The target is a PqqD family protein from Bacteria, and the binder is a nanobody (VHH).

Target, numbered sequentially from 1: MSKIYRNPDVMWREEDESREQANAALEKGENAEDIGTSLLFSDGMMVTLNVLGTEIWKMCDGREVDEIVAELLTQFDVEADVLKNDVAGFLEELAEKGFIHYEE

Starting nanobody, numbered the same way: EVQLVESGGGVVQPGGSLRLSCAASGSISSNSEPAWYRQAPGKQRELVALIRPDGSIDSADSVKGRFTISRVNAKDTVYLQMNSLRPEDTALYYCYMLTRRPFLWQEYWGQGTLVTVSS

Predicted starting complex, target first:
Amino acid sequence: MSKIYRNPDVMWREEDESREQANAALEKGENAEDIGTSLLFSDGMMVTLNVLGTEIWKMCDGREVDEIVAELLTQFDVEADVLKNDVAGFLEELAEKGFIHYEE
Amino acid sequence: EVQLVESGGGVVQPGGSLRLSCAASGSISSNSEPAWYRQAPGKQRELVALIRPDGSIDSADSVKGRFTISRVNAKDTVYLQMNSLRPEDTALYYCYMLTRRPFLWQEYWGQGTLVTVSS
Repeated sequence: MSKIYRNPDVMWREEDESREQANAALEKGENAEDIGTSLLFSDGMMVTLNVLGTEIWKMCDGREVDEIVAELLTQFDVEADVLKNDVAGFLEELAEKGFIHYEE
Repeated sequence: EVQLVESGGGVVQPGGSLRLSCAASGSISSNSEPAWYRQAPGKQRELVALIRPDGSIDSADSVKGRFTISRVNAKDTVYLQMNSLRPEDTALYYCYMLTRRPFLWQEYWGQGTLVTVSS
């Protein structure tokens, strides 16, 4: 059961106005997946995260993947099986790009 | 990492044709959304043409019927065929690509290739 950590050399920034826009859309029951709320920078790469991606990124603080999925299911109205697969793919990509690492 | 490299720009007379190419170095998802933008001196960058995820094409009115965006999946190459060129088409042309995943996306821009239409 691997613990997930943000790599300390990653620079990142959350955009307050975009976060507020995304949260307002979600409160209305609207789709916020196209609203970027964080930018991550590492090794010359830049990626944009939406509000769910930002929350997962923040939860890479020593938690295991099952803990991240469980917390997201309490906060967001999403299908559990879809979420598990999407989170697994997201974390795999972040690890490949050098944004996170795993520790046993 | 994906890098976009444009080629095919140059000097051409009015009424002439050019074909711009954009090659991606690296693997690009089939869900990517390619586009061409241009920026003329003293003007803002504007969309020329794009291919939507469903394969439909959107083009600026100023180039409709003259410019055609296309994609060759096997080579991850995007083209802009420019016909019936006019002096007002003179600009720096940029390849653009958006890749999306459920929680993240990346935008890629080329460095641009110059097209000059002059007599």

All structures and outcomes here are computed, not measured, so every statement about binding is a model's prediction, and whether any of these designs really binds is unknown.

What happens if the first candidate carries the edit L98->K, swapping an oily side chain for a positively charged one in the binder's third binding loop, CDR3?

Result: the edit is neither favored nor disfavored by the calculation, and the starting design remains the current lead. Neither L98 nor K98 has a steady contact with the target. A side chain this remote has little direct way to alter the interface, which probably explains the flat outcome.

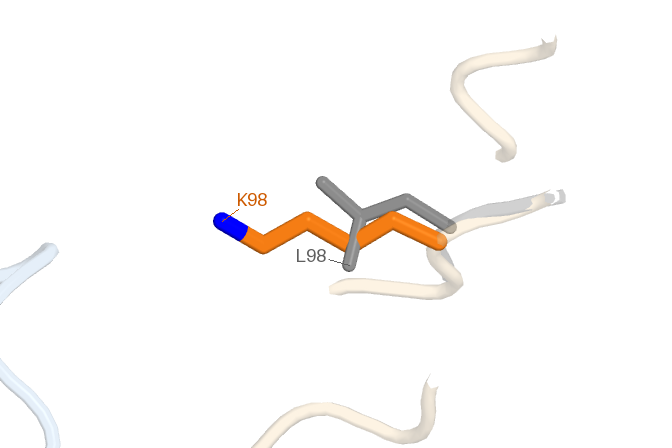
L98->K, with the old side chain gray and the new one orange; no target residue, which would be blue, is close enough to be drawn. Only one of the repeated predictions is pictured each time, with dashes for its possible hydrogen bonds; the text counts only contacts that most of the models share.

Can two neighboring stretches of CDR3 change together, with R100->H and F103->W in one candidate?

Result: the pair is strongly disfavored by the calculation, and the current lead stays. In the lead, R100 forms a salt bridge with target D34, while F103 sits against target L52, G53, I56, D86, V87 and F90 and shares a backbone-to-backbone hydrogen bond with target N50. The model places neither new side chain with confidence. Histidine is a less dependable positive charge than arginine, and tryptophan is bulkier than phenylalanine. Either change could contribute, but this candidate can't separate them.

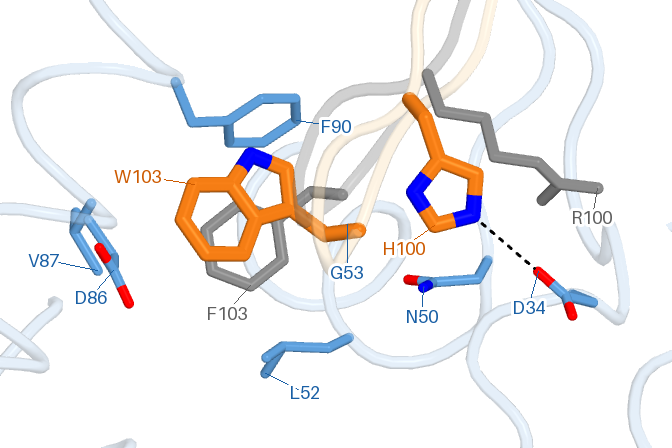
R100->H and F103->W, shown with target D34, N50, L52, G53, D86, V87 and F90.

How does the far end of the loop respond to W105->N plus Q106->P?

Result: strongly disfavored, so neither edit is carried forward. The lead's W105 lies against target D34, I35, G36 and T48, with a backbone-to-backbone hydrogen bond to T48. Q106 touches target V47 and hydrogen-bonds to target K97. The modelled positions of N105 and P106 are too uncertain to read contacts from. Asparagine is much smaller than tryptophan and has no aromatic ring, so lost surface coverage is a plausible part of the problem, though the two edits remain entangled.

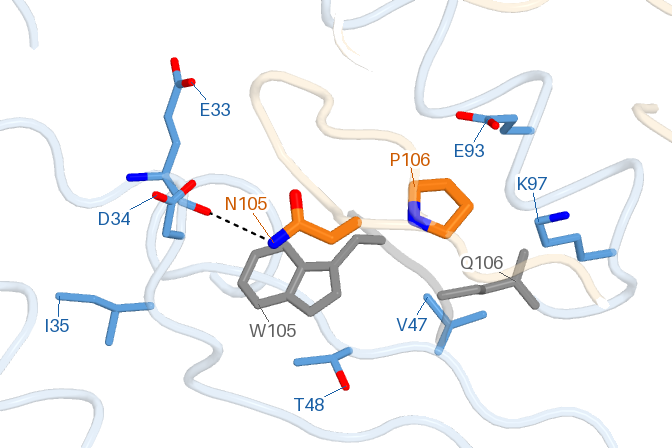
W105->N and Q106->P, shown with target E33, D34, I35, V47, T48, E93 and K97.

Would charged side chains be accepted at the center of the loop, with F103->K and L104->D together?

Result: the calculation strongly disfavors this candidate, and the lead is unchanged. F103 occupies the largely oily patch around target L52, I56, V87 and F90, and L104 rests on target V47, F90 and E93. No reliable placement emerges for K103 or D104. Charged groups generally pay a price for being buried against oily surfaces, which likely counts against the pair as a whole.

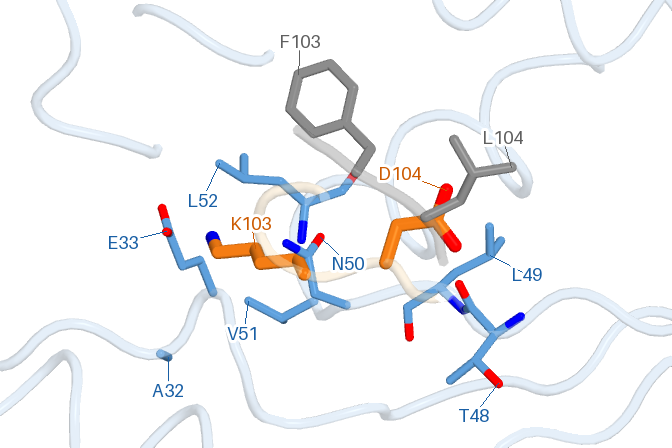
F103->K and L104->D, laid onto the earlier design's pose, with target A32, E33, T48, L49, N50, V51 and L52.

What does one added hydroxyl do at the same central position, in F103->Y?

Result: almost nothing, as the edit is neither favored nor disfavored, and the lead keeps F103. Y103 retains every target contact that F103 makes, including the backbone hydrogen bond with N50. Next door, binder P102 loses its own backbone hydrogen bond to N50. Tyrosine has nearly the size and the same aromatic character as phenylalanine, which probably explains why it is tolerated.

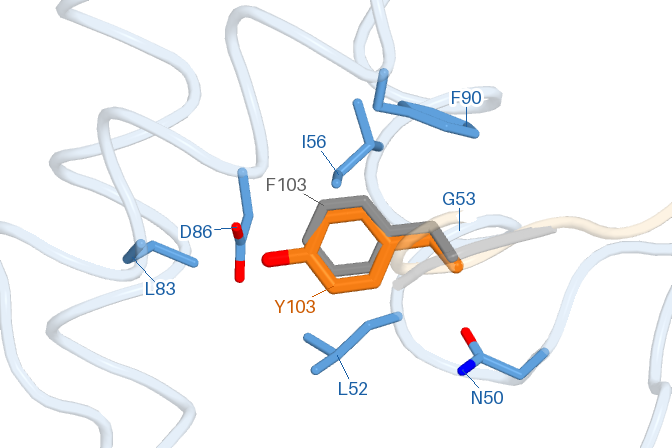
F103->Y, shown with target N50, L52, G53, I56, L83, D86 and F90.

Is a charged arginine the best choice at CDR3 position 101, or could R101->Y replace it?

Result: R101->Y is favored by the calculation and becomes the current lead. R101 made a salt bridge with target E93. Y101 gives that up and instead lies against both E93 and K97 on the same target helix. P102's backbone hydrogen bond to N50 and L104's contact with E93 also disappear, so the gain comes despite several losses. A plausible reason is that a neutral aromatic ring can sit beside both charged residues, whereas arginine's positive charge suits only E93.

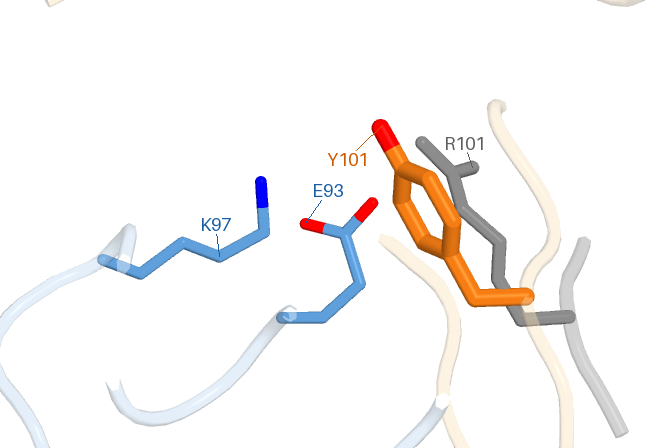
R101->Y, shown with target E93 and K97.

With Y101 now in the lead, can L104 become polar through L104->H?

Result: disfavored, and L104 stays. The contact list alone would not suggest this. L104 touches target V47 and F90, while H104 touches both and adds L49 and E93. P102 regains its backbone hydrogen bond to N50, though Q106 loses its contact with V47. Histidine's polarity may be a poor match for this mostly oily surface, so more contacts need not mean better ones.

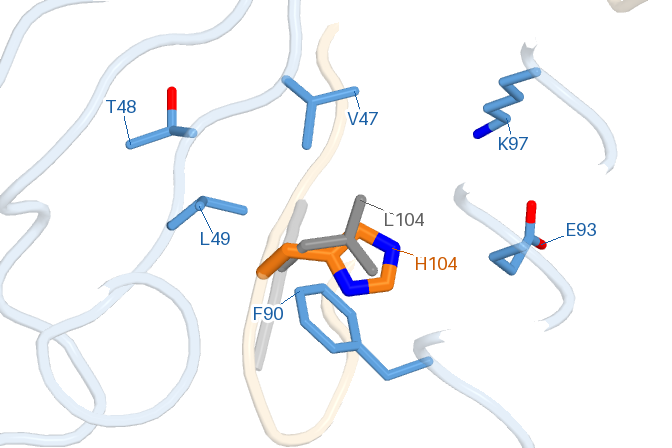
L104->H, shown with target V47, T48, L49, F90, E93 and K97.

Could P102->Y and F103->I shift the aromatic ring one position along the loop?

Result: this candidate is strongly disfavored by the calculation and is set aside. P102 lies against target D86, and F103 fills the patch from L52 to F90. In the edited model, neither Y102 nor I103 settles into a trustworthy position. Isoleucine lacks the flat ring of phenylalanine, which may matter here, but the pair does not show which edit does the damage.

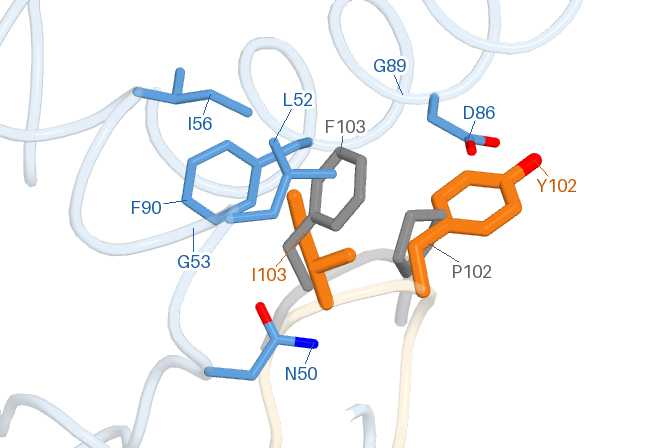
P102->Y and F103->I, shown with target N50, L52, G53, I56, D86, G89 and F90.

How much does the F103 side chain itself contribute, if F103->G removes it?

Result: the calculation disfavors the edit, and F103 is kept. G103 still makes the backbone-to-backbone hydrogen bond with target N50, but all the side-chain contacts with L52, G53, I56, D86, V87 and F90 vanish. L104 picks up target L94, evidently too little to compensate. The inference is simple: the backbone bond alone does not replace the ring's coverage of this oily patch.

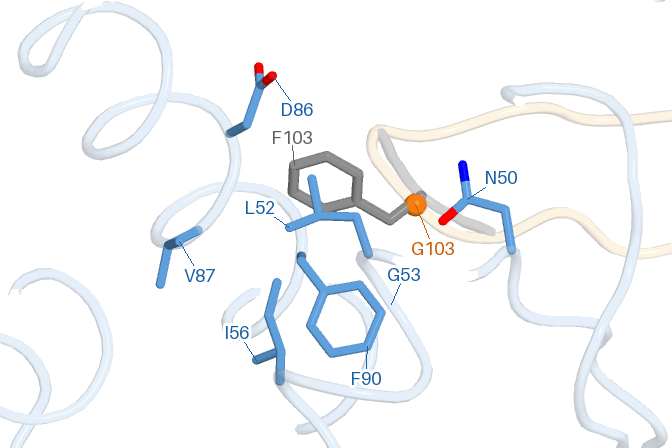
F103->G, shown with target N50, L52, G53, I56, D86, V87 and F90.

If the ring matters, does a larger one help, as in F103->W alone?

Result: no, F103->W is strongly disfavored, and the lead does not change. W103 keeps the backbone bond with N50 and most of F103's contacts, loses G53, and adds side-chain contact with N50. L104 gains target K97, but P102 loses D86. The extra bulk may fit this site poorly, even though the contacts look largely intact.

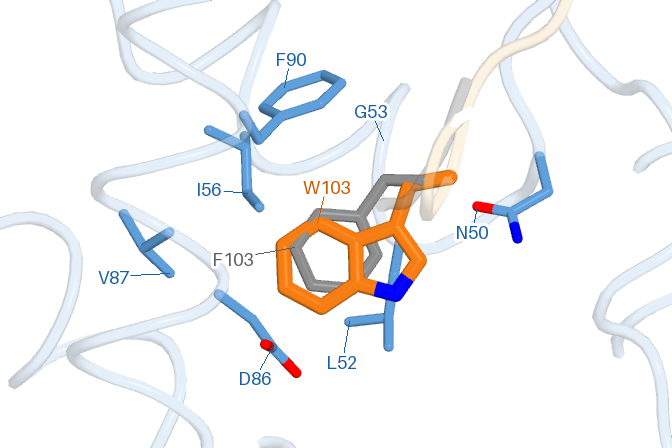
F103->W, shown with target N50, L52, G53, I56, D86, V87 and F90.

What if the loop's charge is reversed near its start, with R100->D and P102->Q in the same candidate?

Result: strongly disfavored, with no change to the lead. R100's salt bridge is with target D34, so an aspartate there would bring one negative charge toward another. That repulsion is a likely contributor. P102, which rests on target D86, changes too, and neither new residue is confidently placed, so the blame can't be divided.

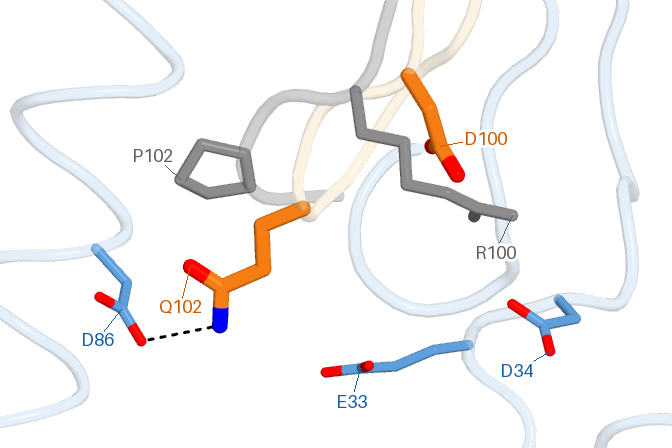
R100->D and P102->Q, shown with target E33, D34 and D86.

Would an aromatic residue suit the end of the contact region, through Q106->F?

Result: the calculation strongly disfavors it, and Q106 remains. Q106 touches target V47 and hydrogen-bonds to target K97. F106 still reaches both residues, but only by packing, without the hydrogen bond. The contacts alone do not account for so large a drop. Phenylalanine's greater bulk and lack of polarity are possible factors.

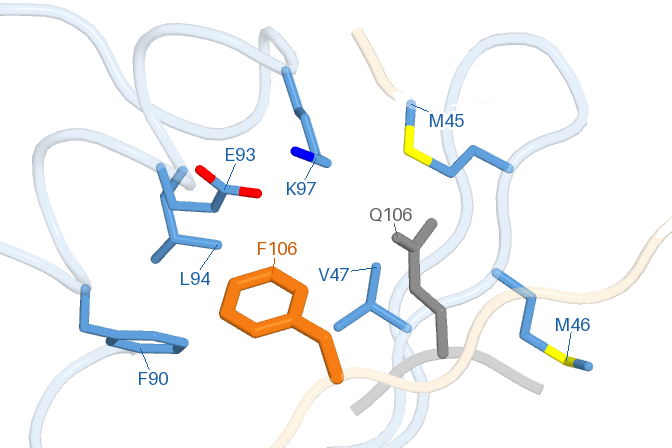
Q106->F, shown with target M45, M46, V47, F90, E93, L94 and K97.

Is proline itself important at position 102, or will another oily residue do, as in P102->L?

Result: P102->L is strongly disfavored, so proline is retained. L102 keeps the contact with target D86 and even gains a backbone hydrogen bond to target N50, while F103 loses its contact with V87. That single loss seems too small to explain the outcome, and the contacts offer no clear reason.

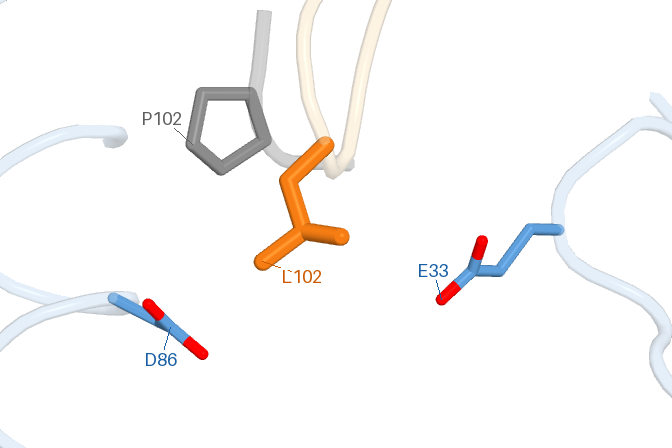
P102->L, shown with target E33 and D86.

Can R100 lose its charge while L104 changes shape, with R100->Q and L104->I combined?

Result: strongly disfavored, and both original residues stay. R100 pairs with target D34, and L104 covers target V47 and F90. The model gives no dependable position for Q100 or I104. Glutamine is polar but uncharged, so it cannot form the salt bridge, a probable cost that this pairing cannot isolate.

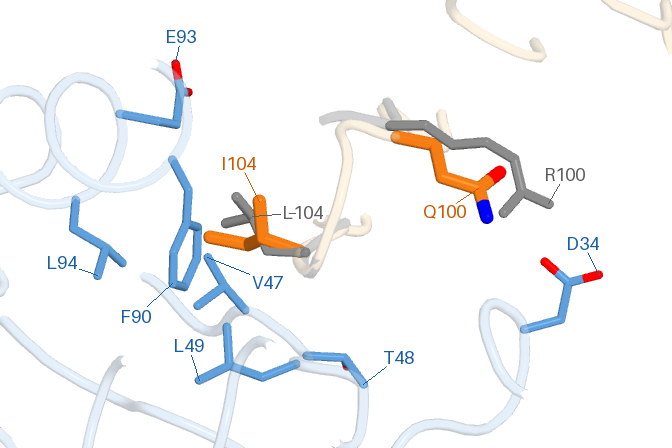
R100->Q and L104->I, shown with target D34, V47, T48, L49, F90, E93 and L94.

What does the second of those edits do alone, as L104->I?

Result: it is disfavored by the calculation, though less severely than the pair, and the lead holds. I104 keeps target V47 and F90 and adds L49. Because isoleucine is as oily as leucine and similar in size, polarity can't be the whole story at position 104. The different branching of the side chain may matter, but the contacts do not show how.

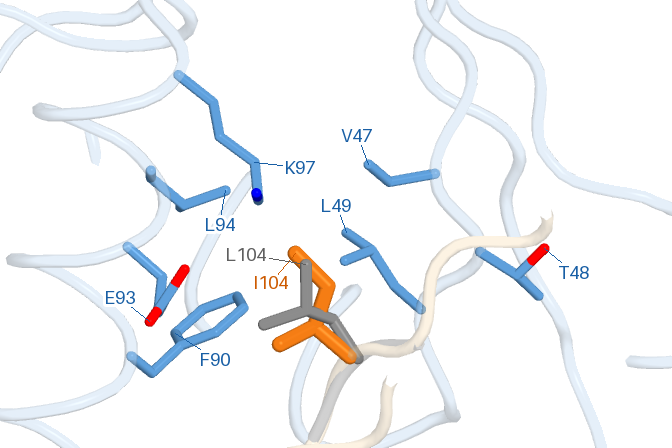
L104->I, shown with target V47, T48, L49, F90, E93, L94 and K97.

And what if only the charge at position 100 goes, through R100->I?

Result: the calculation strongly disfavors this single edit, and R100 stays in the lead. The salt bridge with target D34 is R100's only listed contact, and the model cannot place I100 confidently. An oily side chain cannot pair with an acidic one, so the lost charge is the likeliest reason.

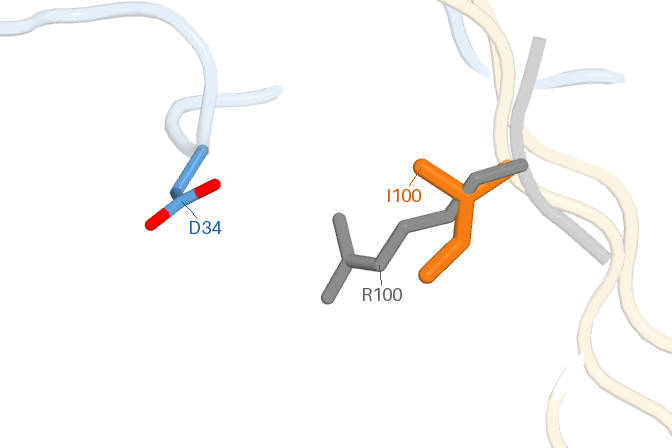
R100->I, shown with target D34.

Could leucine stand in for both large aromatics, with F103->L and W105->L?

Result: strongly disfavored, and neither edit is adopted. F103 covers the L52-to-F90 patch, while W105 covers target D34, I35, G36 and T48. Neither leucine is modelled in a reliable position. Leucine is oily but smaller and not aromatic, so reduced coverage is a reasonable inference for the pair, not for either position separately.

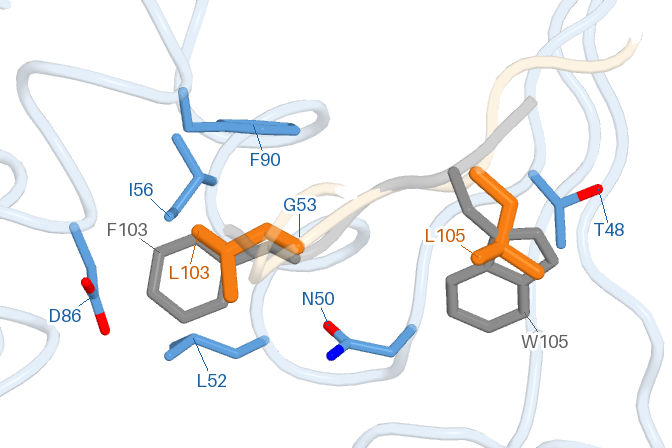
F103->L and W105->L, shown with target T48, N50, L52, G53, I56, D86 and F90.

Does L98->K behave differently when it is joined by T99->N?

Result: this time the candidate is favored by the calculation, and both edits enter the current lead. Neither position has a steady target contact before or after, and Q106 even loses its hydrogen bond to target K97. The contacts therefore don't explain the gain. L98->K made no difference alone in the earlier lead, but T99->N is not tested alone, so the credit belongs to the pair.

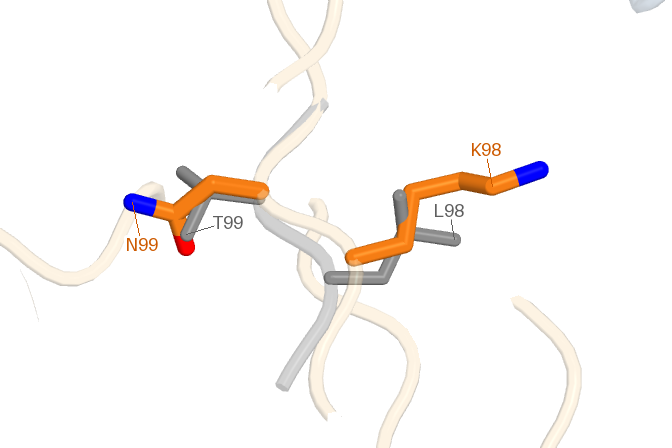
L98->K and T99->N, with no target residue close enough to be drawn.

Can histidine replace the tyrosine at position 101, as Y101->H?

Result: disfavored, so Y101 stays. Y101 lies against target E93 and K97, whereas H101 keeps only E93. L104 also loses its contact with target V47. Histidine's smaller ring may simply cover less of the helix surface.

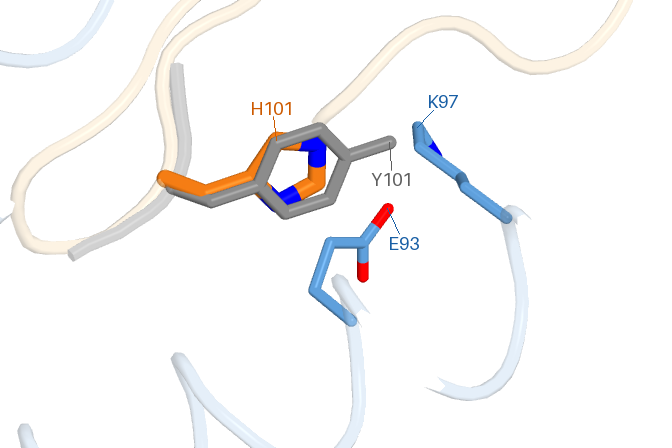
Y101->H, shown with target E93 and K97.

The overall best is therefore the lead carrying L98->K, T99->N and R101->Y. The calculation strongly favors it over the starting design, with moderate confidence in its predicted interface.

Best design: EVQLVESGGGVVQPGGSLRLSCAASGSISSNSEPAWYRQAPGKQRELVALIRPDGSIDSADSVKGRFTISRVNAKDTVYLQMNSLRPEDTALYYCYMKNRYPFLWQEYWGQGTLVTVSS

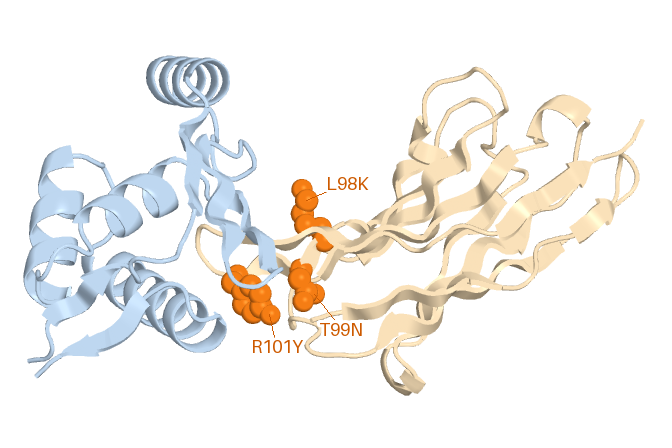
The whole final complex, with the target pale blue, the binder pale orange, and the side chains that differ from the start as orange spheres.

What does this target want from a binder? The predictions favor a CDR3 that combines one well-placed positive charge with a run of fitted, mostly oily side chains. Position 100 calls for arginine opposite target D34: removing the charge with isoleucine is strongly disfavored, and the paired edits there fare no better. Position 101 favors tyrosine beside E93 and K97, over both arginine and histidine.

Position 103 needs an aromatic ring of moderate size against L52, I56, V87 and F90. Phenylalanine and tyrosine score alike, glycine leaves the patch uncovered, and tryptophan appears too large. Position 104 favors leucine over histidine or isoleucine, even though both of those touch more of the target. Proline is preferred to leucine at 102, for reasons the contacts leave open.

Tryptophan at 105 makes broad contact with D34, I35, G36 and T48, but it was only ever changed alongside another residue, so its own importance is likely rather than shown. At 106, glutamine is preferred to phenylalanine, yet its hydrogen bond to K97 seems dispensable, since the best design lacks it. Lysine and asparagine at 98 and 99 help as a pair, without touching the target.

The things to avoid are losing the positive charge facing D34, oversizing the ring at 103, and judging an edit by its number of contacts alone.